Student: The site on this putative endonuclease from Thorsellia anophelis mixes exposed hydrophobic side chains with charged residues and bare backbone groups. How does an antibody Fv cover the greasy parts while satisfying the polar ones?

The target is: MIIINDSTSNPITNTDWCLYMIEDRYESIYTGITNNLTKRFLAHQKGKGAKALRGKSPLRIVYVLTELTHKKAAQLEYKIKQLPRAQKLKIILGEFNPLELI

The starting Fv is: VH: EVQLVESGGGLVQPGGSLRLSCAASGFTSKAYTFHWVRQAPGKGLEWVAKIFSVVGSIYYADSVKGRFTISADTSKNTAYLQMNSLRAEDTAVYYCSRTEVKQNVHGLHYWGQGTLVTVSS VL: DIQMTQSPSSLSASVGDRVTITCRASQDKYISVAWYQQKPGKAPKLLIYSTSNLQSGVPSRFSGSRSGTDFTLTISSLQPEDFATYYCQQDLLWPPGTFGQGTKVEIK

This is the structural model for those sequences.
Amino acid sequence: MIIINDSTSNPITNTDWCLYMIEDRYESIYTGITNNLTKRFLAHQKGKGAKALRGKSPLRIVYVLTELTHKKAAQLEYKIKQLPRAQKLKIILGEFNPLELI
Amino acid sequence: EVQLVESGGGLVQPGGSLRLSCAASGFTSKAYTFHWVRQAPGKGLEWVAKIFSVVGSIYYADSVKGRFTISADTSKNTAYLQMNSLRAEDTAVYYCSRTEVKQNVHGLHYWGQGTLVTVSS
Amino acid sequence: DIQMTQSPSSLSASVGDRVTITCRASQDKYISVAWYQQKPGKAPKLLIYSTSNLQSGVPSRFSGSRSGTDFTLTISSLQPEDFATYYCQQDLLWPPGTFGQGTKVEIK
Repeated sequence: MIIINDSTSNPITNTDWCLYMIEDRYESIYTGITNNLTKRFLAHQKGKGAKALRGKSPLRIVYVLTELTHKKAAQLEYKIKQLPRAQKLKIILGEFNPLELI
Repeated sequence: EVQLVESGGGLVQPGGSLRLSCAASGFTSKAYTFHWVRQAPGKGLEWVAKIFSVVGSIYYADSVKGRFTISADTSKNTAYLQMNSLRAEDTAVYYCSRTEVKQNVHGLHYWGQGTLVTVSS
Repeated sequence: DIQMTQSPSSLSASVGDRVTITCRASQDKYISVAWYQQKPGKAPKLLIYSTSNLQSGVPSRFSGSRSGTDFTLTISSLQPEDFATYYCQQDLLWPPGTFGQGTKVEIK
């Protein structure tokens, strides 16, 4: 596989916050926020990210919501982490817009 | 007004190469996915390649892996598909399409008109 | 890879009929579906995204739903302009974005 990154574009993730969800090998859902998802996900994959994800590879991003302020991303993270798995799955599948939580 | 316009299609011999272009205009979102989707004459839609800007990931269908390369030039608002080692089964109309990922909206929202690639002796 | 098995391959119906098209996913987790309409010589047009969300500008007679691994596109009252081929597609974030084989809808 030839990997060609759009390196000539604006590094979108370096200036804006996003909310993301990761499925681990046990099918548990981790919720996080970052202003650089590429770098943060690589750290998670290498076991240098969140403690909750260490030793649980393979990891897969199952949800991303971009173009958030840090404040909105933090508010969403707090609200989403309190949801039962069934509601997190509705967000992942696009059946519920998480911006309605804030 | 948003628009995608493909170009670069044509007749080429087996083993040859072509580069397709997808000129984008009117888009402002930085969170997006570009896709190439093809349709052989009288056949259904087949996904070919995509680039997901947020994580920098590029993906190819198995049928084109190693032969096709997706790329983008942000300064020209243009995406490309470099097609090498072309085969008769690559004959199709090639569409570019774009998904706006912002606010969890999925699906291939925007499509170009398509450009025909014919691979024949 | 996720396979999307679409049925029927073709159907004929009269103006005013309720039409359903089914797409079955090969797995039951993390599946969401988009539906497209394509008329001869034209690019596909998005109708439904994320299983049940109607795309802007699409008539309300189109709807999408799921039951387990079965996803359904419904046209509540078929109109003459609905003569087209319809495709389902797995539309989640990660690859591949696999399409169903298509359903040709012919108006009697």

Tutor: Mutations let us explore that, with each variant compared against the parent, the best design so far. All structures and effects here come from a structural model, so they are plausible predictions that no experiment has checked. H: and L: mark the binder's heavy and light chains, and unprefixed residues are the target's. Numbering is sequential along each chain.

Student: What does H:Q103→P/L:Y30→I do?

Tutor: It ranks far worse. In the parent, H:Q103 in CDR-H3 rests against L99, while L:Y30 in CDR-L1 hydrogen-bonds to E23 and lies against L89 and I92. The variant cannot be placed reliably, so its contacts are unknown, and neither mutation can be blamed alone.

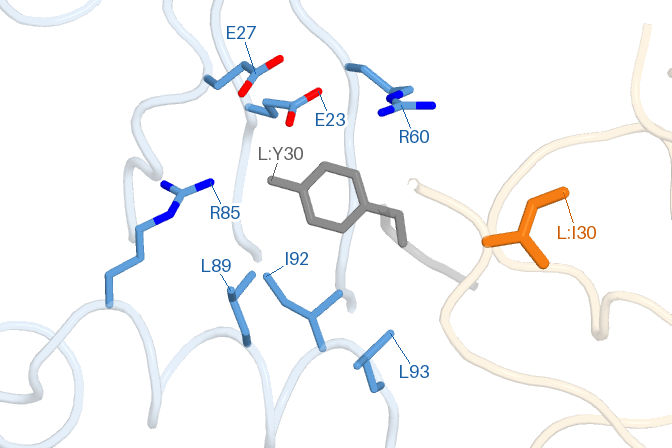
L:Y30→I near E23, L89 and I92, overlaid on the parent's pose, with the old side chain gray, the new one orange and target residues blue. Dashes in these pictures mark polar contacts in a single prediction; a bond that most other predictions lack is treated as absent in the text.

Student: And H:A31→Y/H:V105→P?

Tutor: The predicted effect is positive, and this becomes the parent. In CDR-H1, H:A31 touches only T66, whereas tyrosine also reaches L37 and hydrogen-bonds to its backbone. Neither residue at H:105 makes a steady contact here. The pose shifts, bringing H:F52 against I61 and giving H:V101 and H:K102 backbone hydrogen bonds with T66. A ring tipped with a hydroxyl plausibly suits this mixed surface, but proline may also help by stiffening CDR-H3.

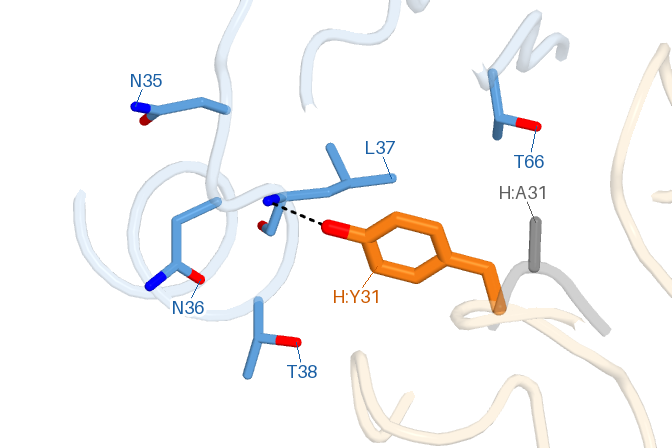
H:A31→Y near L37 and T66, with the earlier binder overlaid on the new pose.

Student: How does H:F52→L/H:K102→T/L:K29→D fare?

Tutor: The calculation strongly disfavors it and finds no dependable pose. In the parent, H:F52 covers I61 and V64, H:K102 engages T66 and E67, and L:K29 forms a salt bridge with E27. Leucine might cover less of the patch, and aspartate could repel E27, but the effects cannot be separated.

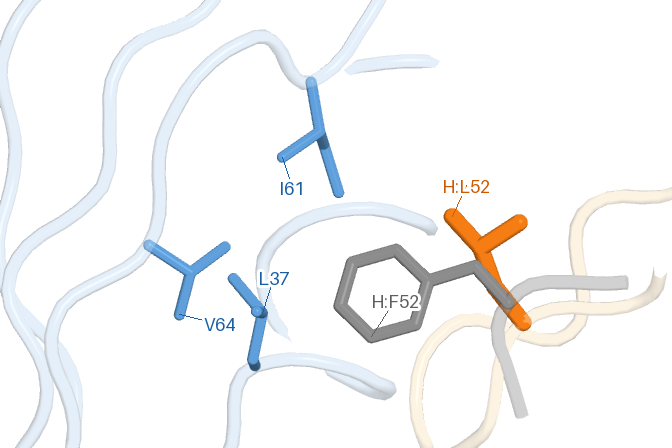
H:F52→L near L37, I61 and V64, overlaid on the parent's pose.

Student: What if L:Y30→F removes just the hydroxyl?

Tutor: It ranks about the same, so the parent stays. Phenylalanine loses the hydrogen bond to E23 and the contact with I92, but still lies against E23 and L89. That hydrogen bond seems to add little, perhaps because water can replace it.

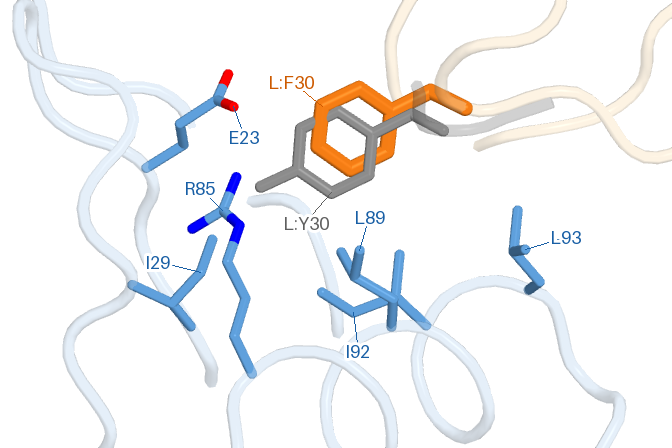
L:Y30→F beside E23, L89 and I92.

Student: What about H:Q103→D/L:L93→V?

Tutor: This variant is predicted to bind much more weakly. H:Q103 sits against Y63 and L65 and hydrogen-bonds to N97, while aspartate only grazes L65. In CDR-L3, L:L93 touches I61, but valine finds no lasting partner. The pose moves, and H:Y31 loses L37 as H:F52 loses I61. Both replacements are shorter, so lost reach is a reasonable guess, as is the cost of a charge near hydrophobic residues.

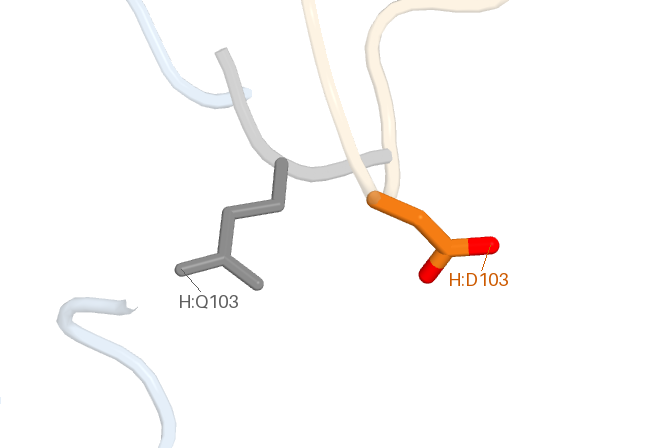
H:Q103→D, with the earlier binder overlaid on the new pose and no target residue close enough to draw.

Student: What happens with H:V101→I?

Tutor: It ranks better and is carried forward. Both residues touch V64 and make a backbone hydrogen bond to T66, while H:N104 loses its contacts with Y63 and V64. The extra carbon may fill space beside V64, though the contacts alone don't explain the gain.

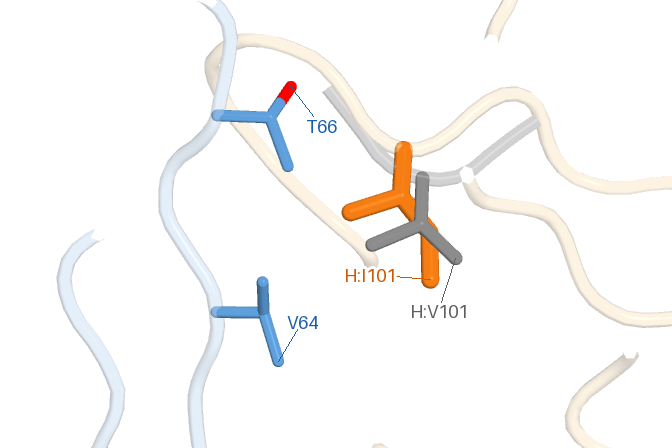
H:V101→I beside V64 and T66.

Student: And next door, H:K102→L?

Tutor: The predicted effect is strongly negative. Lysine makes backbone hydrogen bonds with T66, lies along E67 and forms a salt bridge with it. Leucine keeps only the packing against E67, offering that acidic residue a purely nonpolar neighbor.

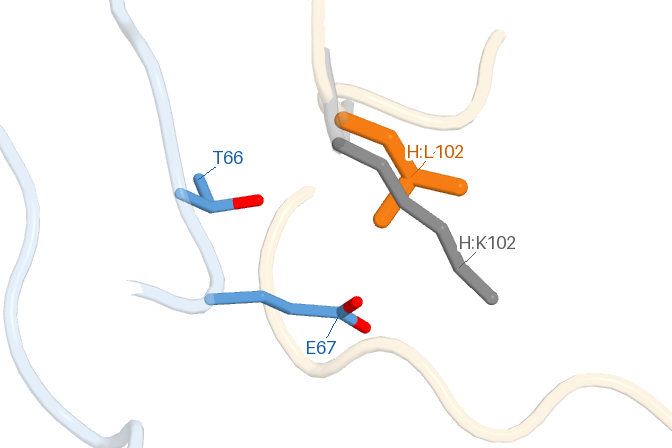
H:K102→L beside T66 and E67.

Student: How does H:K102→S compare?

Tutor: The ranking is essentially unchanged, and lysine stays. Serine also keeps only the packing against E67; in addition, H:I101 loses its bond to T66 and H:Q103 its contact with L65. Since serine gives up the same bonds as leucine, their loss cannot by itself explain leucine's result. More likely, this spot accepts polar side chains and penalizes a bulky hydrophobic one.

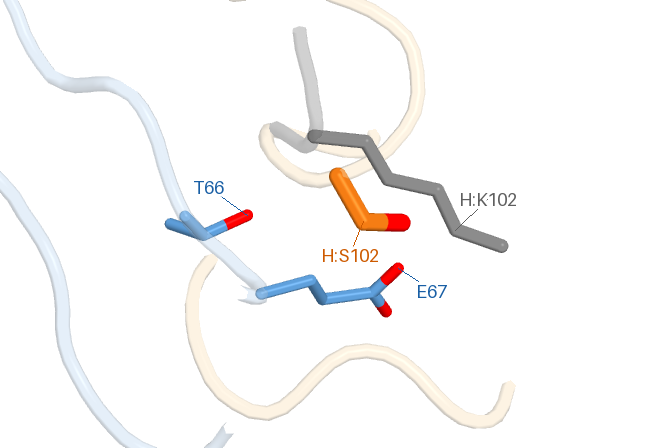
H:K102→S beside T66 and E67.

Student: What comes of L:I31→F/L:L92→D/L:L93→Q?

Tutor: It is heavily disfavored by the calculation. Either residue at L:31 merely brushes the target's L93. L:L92 trades its contact with that leucine for an aspartate salt bridge to R60. L:L93 rests on I61 and Y63, whereas glutamine only skims V62 and I92. H:V54 and L:W94 gain contacts, but L:S32 loses its hydrogen bond to the target's L93 and L:R66 its salt bridge with E95. Polar replacements probably suit this hydrophobic patch poorly, although no mutation is isolated.

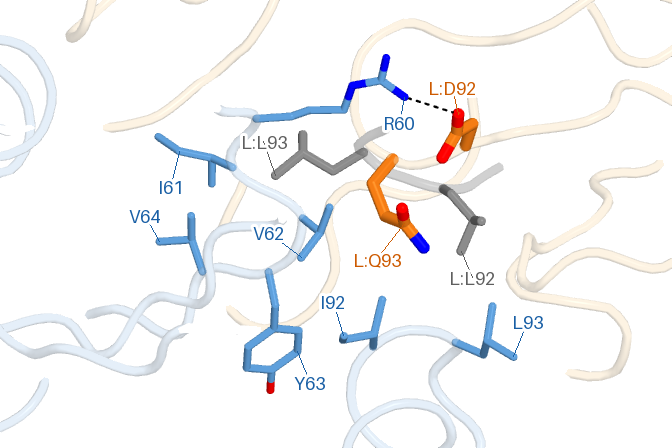
L:L92→D/L:L93→Q near the target's R60, I61, Y63 and L93.

Student: And H:V54→A/H:N104→S/H:L108→M?

Tutor: That combination is predicted to bind more tightly and becomes the parent. In CDR-H2, alanine keeps valine's backbone hydrogen bond to T38. The two CDR-H3 positions have no stable target contact before or after, and H:F52 loses I61. These contacts don't account for the improvement or show which mutation is responsible.

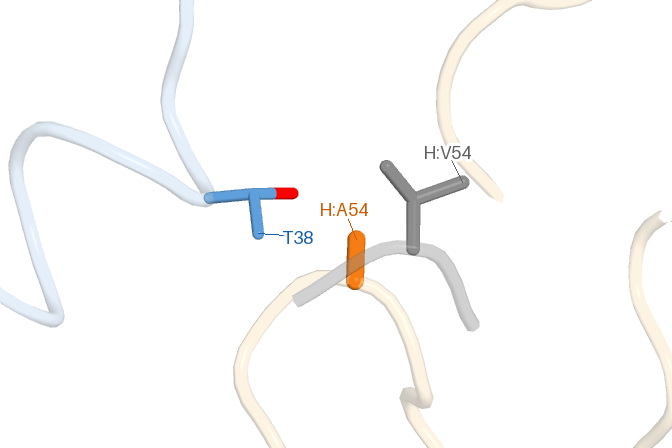
H:V54→A beside T38.

Student: What does H:A54→L/H:H106→L do?

Tutor: It ranks worse. The backbone bond from H:54 to T38 survives again. H:H106, however, hydrogen-bonds to the backbone of I92 and touches the target's L93, and leucine does neither. The contacts of H:K102 with E67, H:P105 with Y63 and L:N53 with G94 also suffer. Losing histidine's polar ring is a plausible cause, but extra bulk at H:54 may contribute.

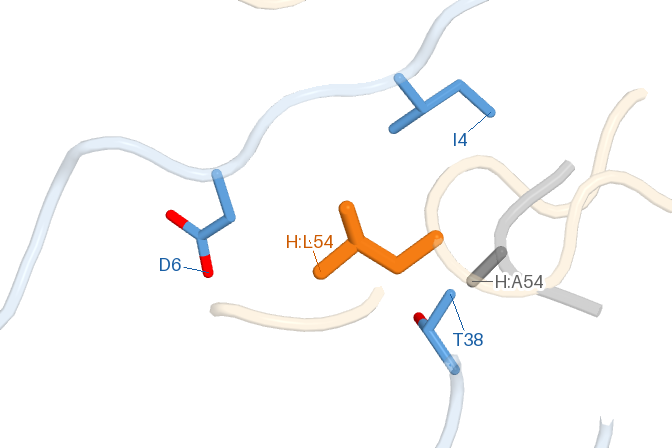
H:A54→L near I4, D6 and T38.

Student: How about H:T33→I?

Tutor: The calculation favors it, so it joins the parent. Neither threonine nor isoleucine at this CDR-H1 position touches the target consistently. The effect may be indirect, perhaps through packing among the binder's own loops.

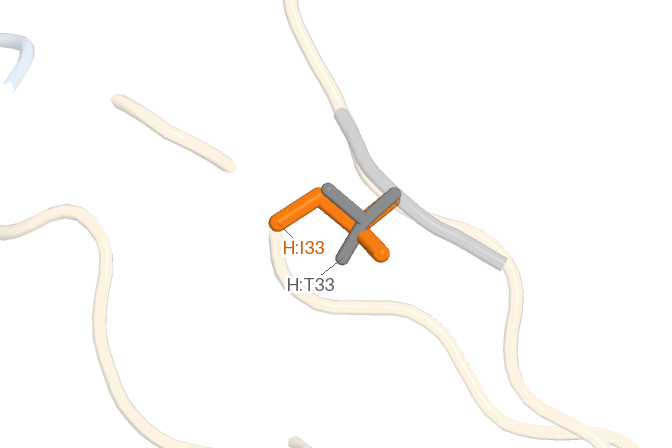
H:T33→I, with no target residue close enough to draw.

Student: What is the effect of L:N53→D?

Tutor: It is predicted to be roughly neutral, and the parent is kept. This CDR-L2 asparagine hydrogen-bonds to the backbone of G94, which aspartate hardly touches. Meanwhile H:Q103 gains contact with L99, so the bond is either dispensable or compensated.

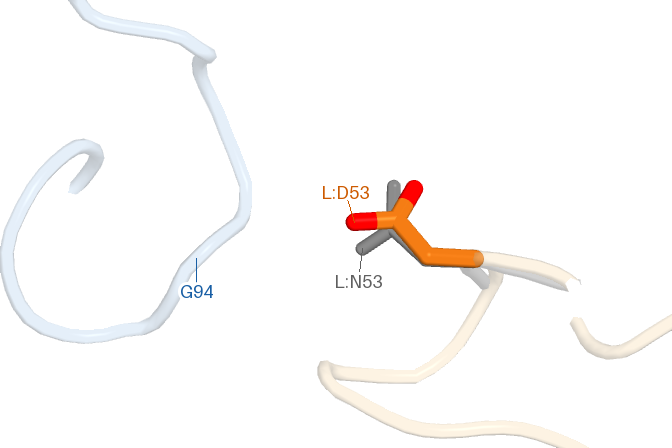
L:N53→D beside G94.

Student: And L:Y30→I on its own?

Tutor: It is predicted to bind more weakly. Tyrosine here hydrogen-bonds to E23 and R85 and lies against L89. Isoleucine touches the target's L89 and L93 but makes neither bond, and L:L93 loses Y63. Because phenylalanine is tolerated in an earlier parent, the aromatic ring probably matters more than the hydroxyl.

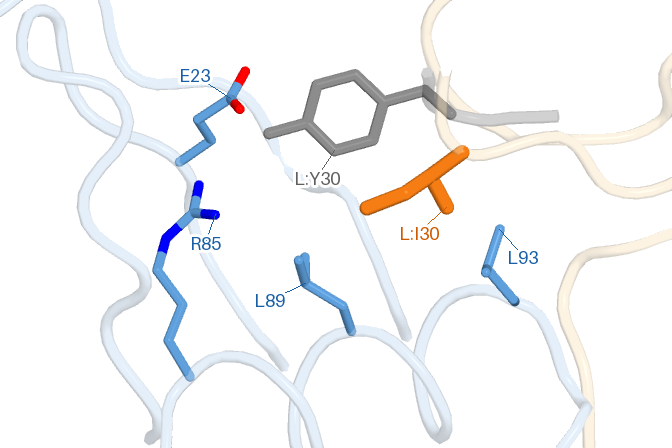
L:Y30→I among the target's E23, R85, L89 and L93.

Student: What about L:S32→T?

Tutor: It ranks about level with the parent and is not adopted. Threonine preserves serine's hydrogen bond to the backbone of the target's L93, though it no longer packs against that residue. Either small hydroxyl side chain appears to serve.

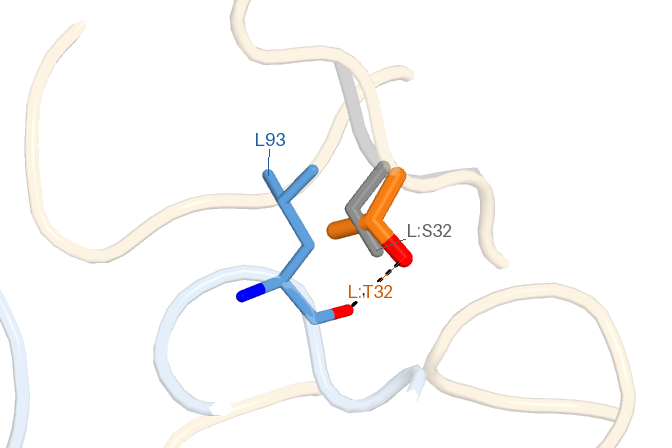
L:S32→T beside the target's L93.

Student: Which design comes out best overall?

Tutor: The one carrying H:A31→Y/H:T33→I/H:V54→A/H:V101→I/H:N104→S/H:V105→P/H:L108→M, with the light chain unchanged. It ranks far better than the start, and its interface is predicted with confidence.

Its sequence is: VH: EVQLVESGGGLVQPGGSLRLSCAASGFTSKYYIFHWVRQAPGKGLEWVAKIFSAVGSIYYADSVKGRFTISADTSKNTAYLQMNSLRAEDTAVYYCSRTEIKQSPHGMHYWGQGTLVTVSS VL: DIQMTQSPSSLSASVGDRVTITCRASQDKYISVAWYQQKPGKAPKLLIYSTSNLQSGVPSRFSGSRSGTDFTLTISSLQPEDFATYYCQQDLLWPPGTFGQGTKVEIK

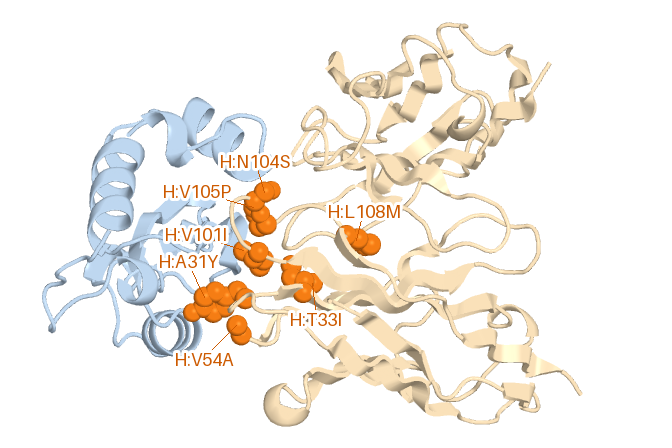
The whole final complex, with the target pale blue, the binder pale orange and side chains that differ from the start as orange spheres.

Student: So what does this target want from a binder?

Tutor: The predictions favor hydrophobic cover over the strand from I61 to V64, supplied by H:F52, H:V55, H:I101, H:P105, L:L93 and L:W94, with L:L92 on the target's L93. Around that core, H:Y31, H:H106 and L:S32 hydrogen-bond to the target's backbone, and H:Q103 reaches L65.

Single mutations give the clearest preferences: isoleucine at H:101 and H:33, an aromatic ring at L:30, lysine or serine at H:102, and serine or threonine at L:32. Tyrosine at H:31, proline at H:105 and alanine at H:54 are favored only as parts of combinations.

The predictions argue against leucine at H:102 and isoleucine at L:30. With less certainty about the individual causes, they also discourage shortening the CDR-L3 leucines or making them polar, and replacing H:F52, H:Q103 or H:H106.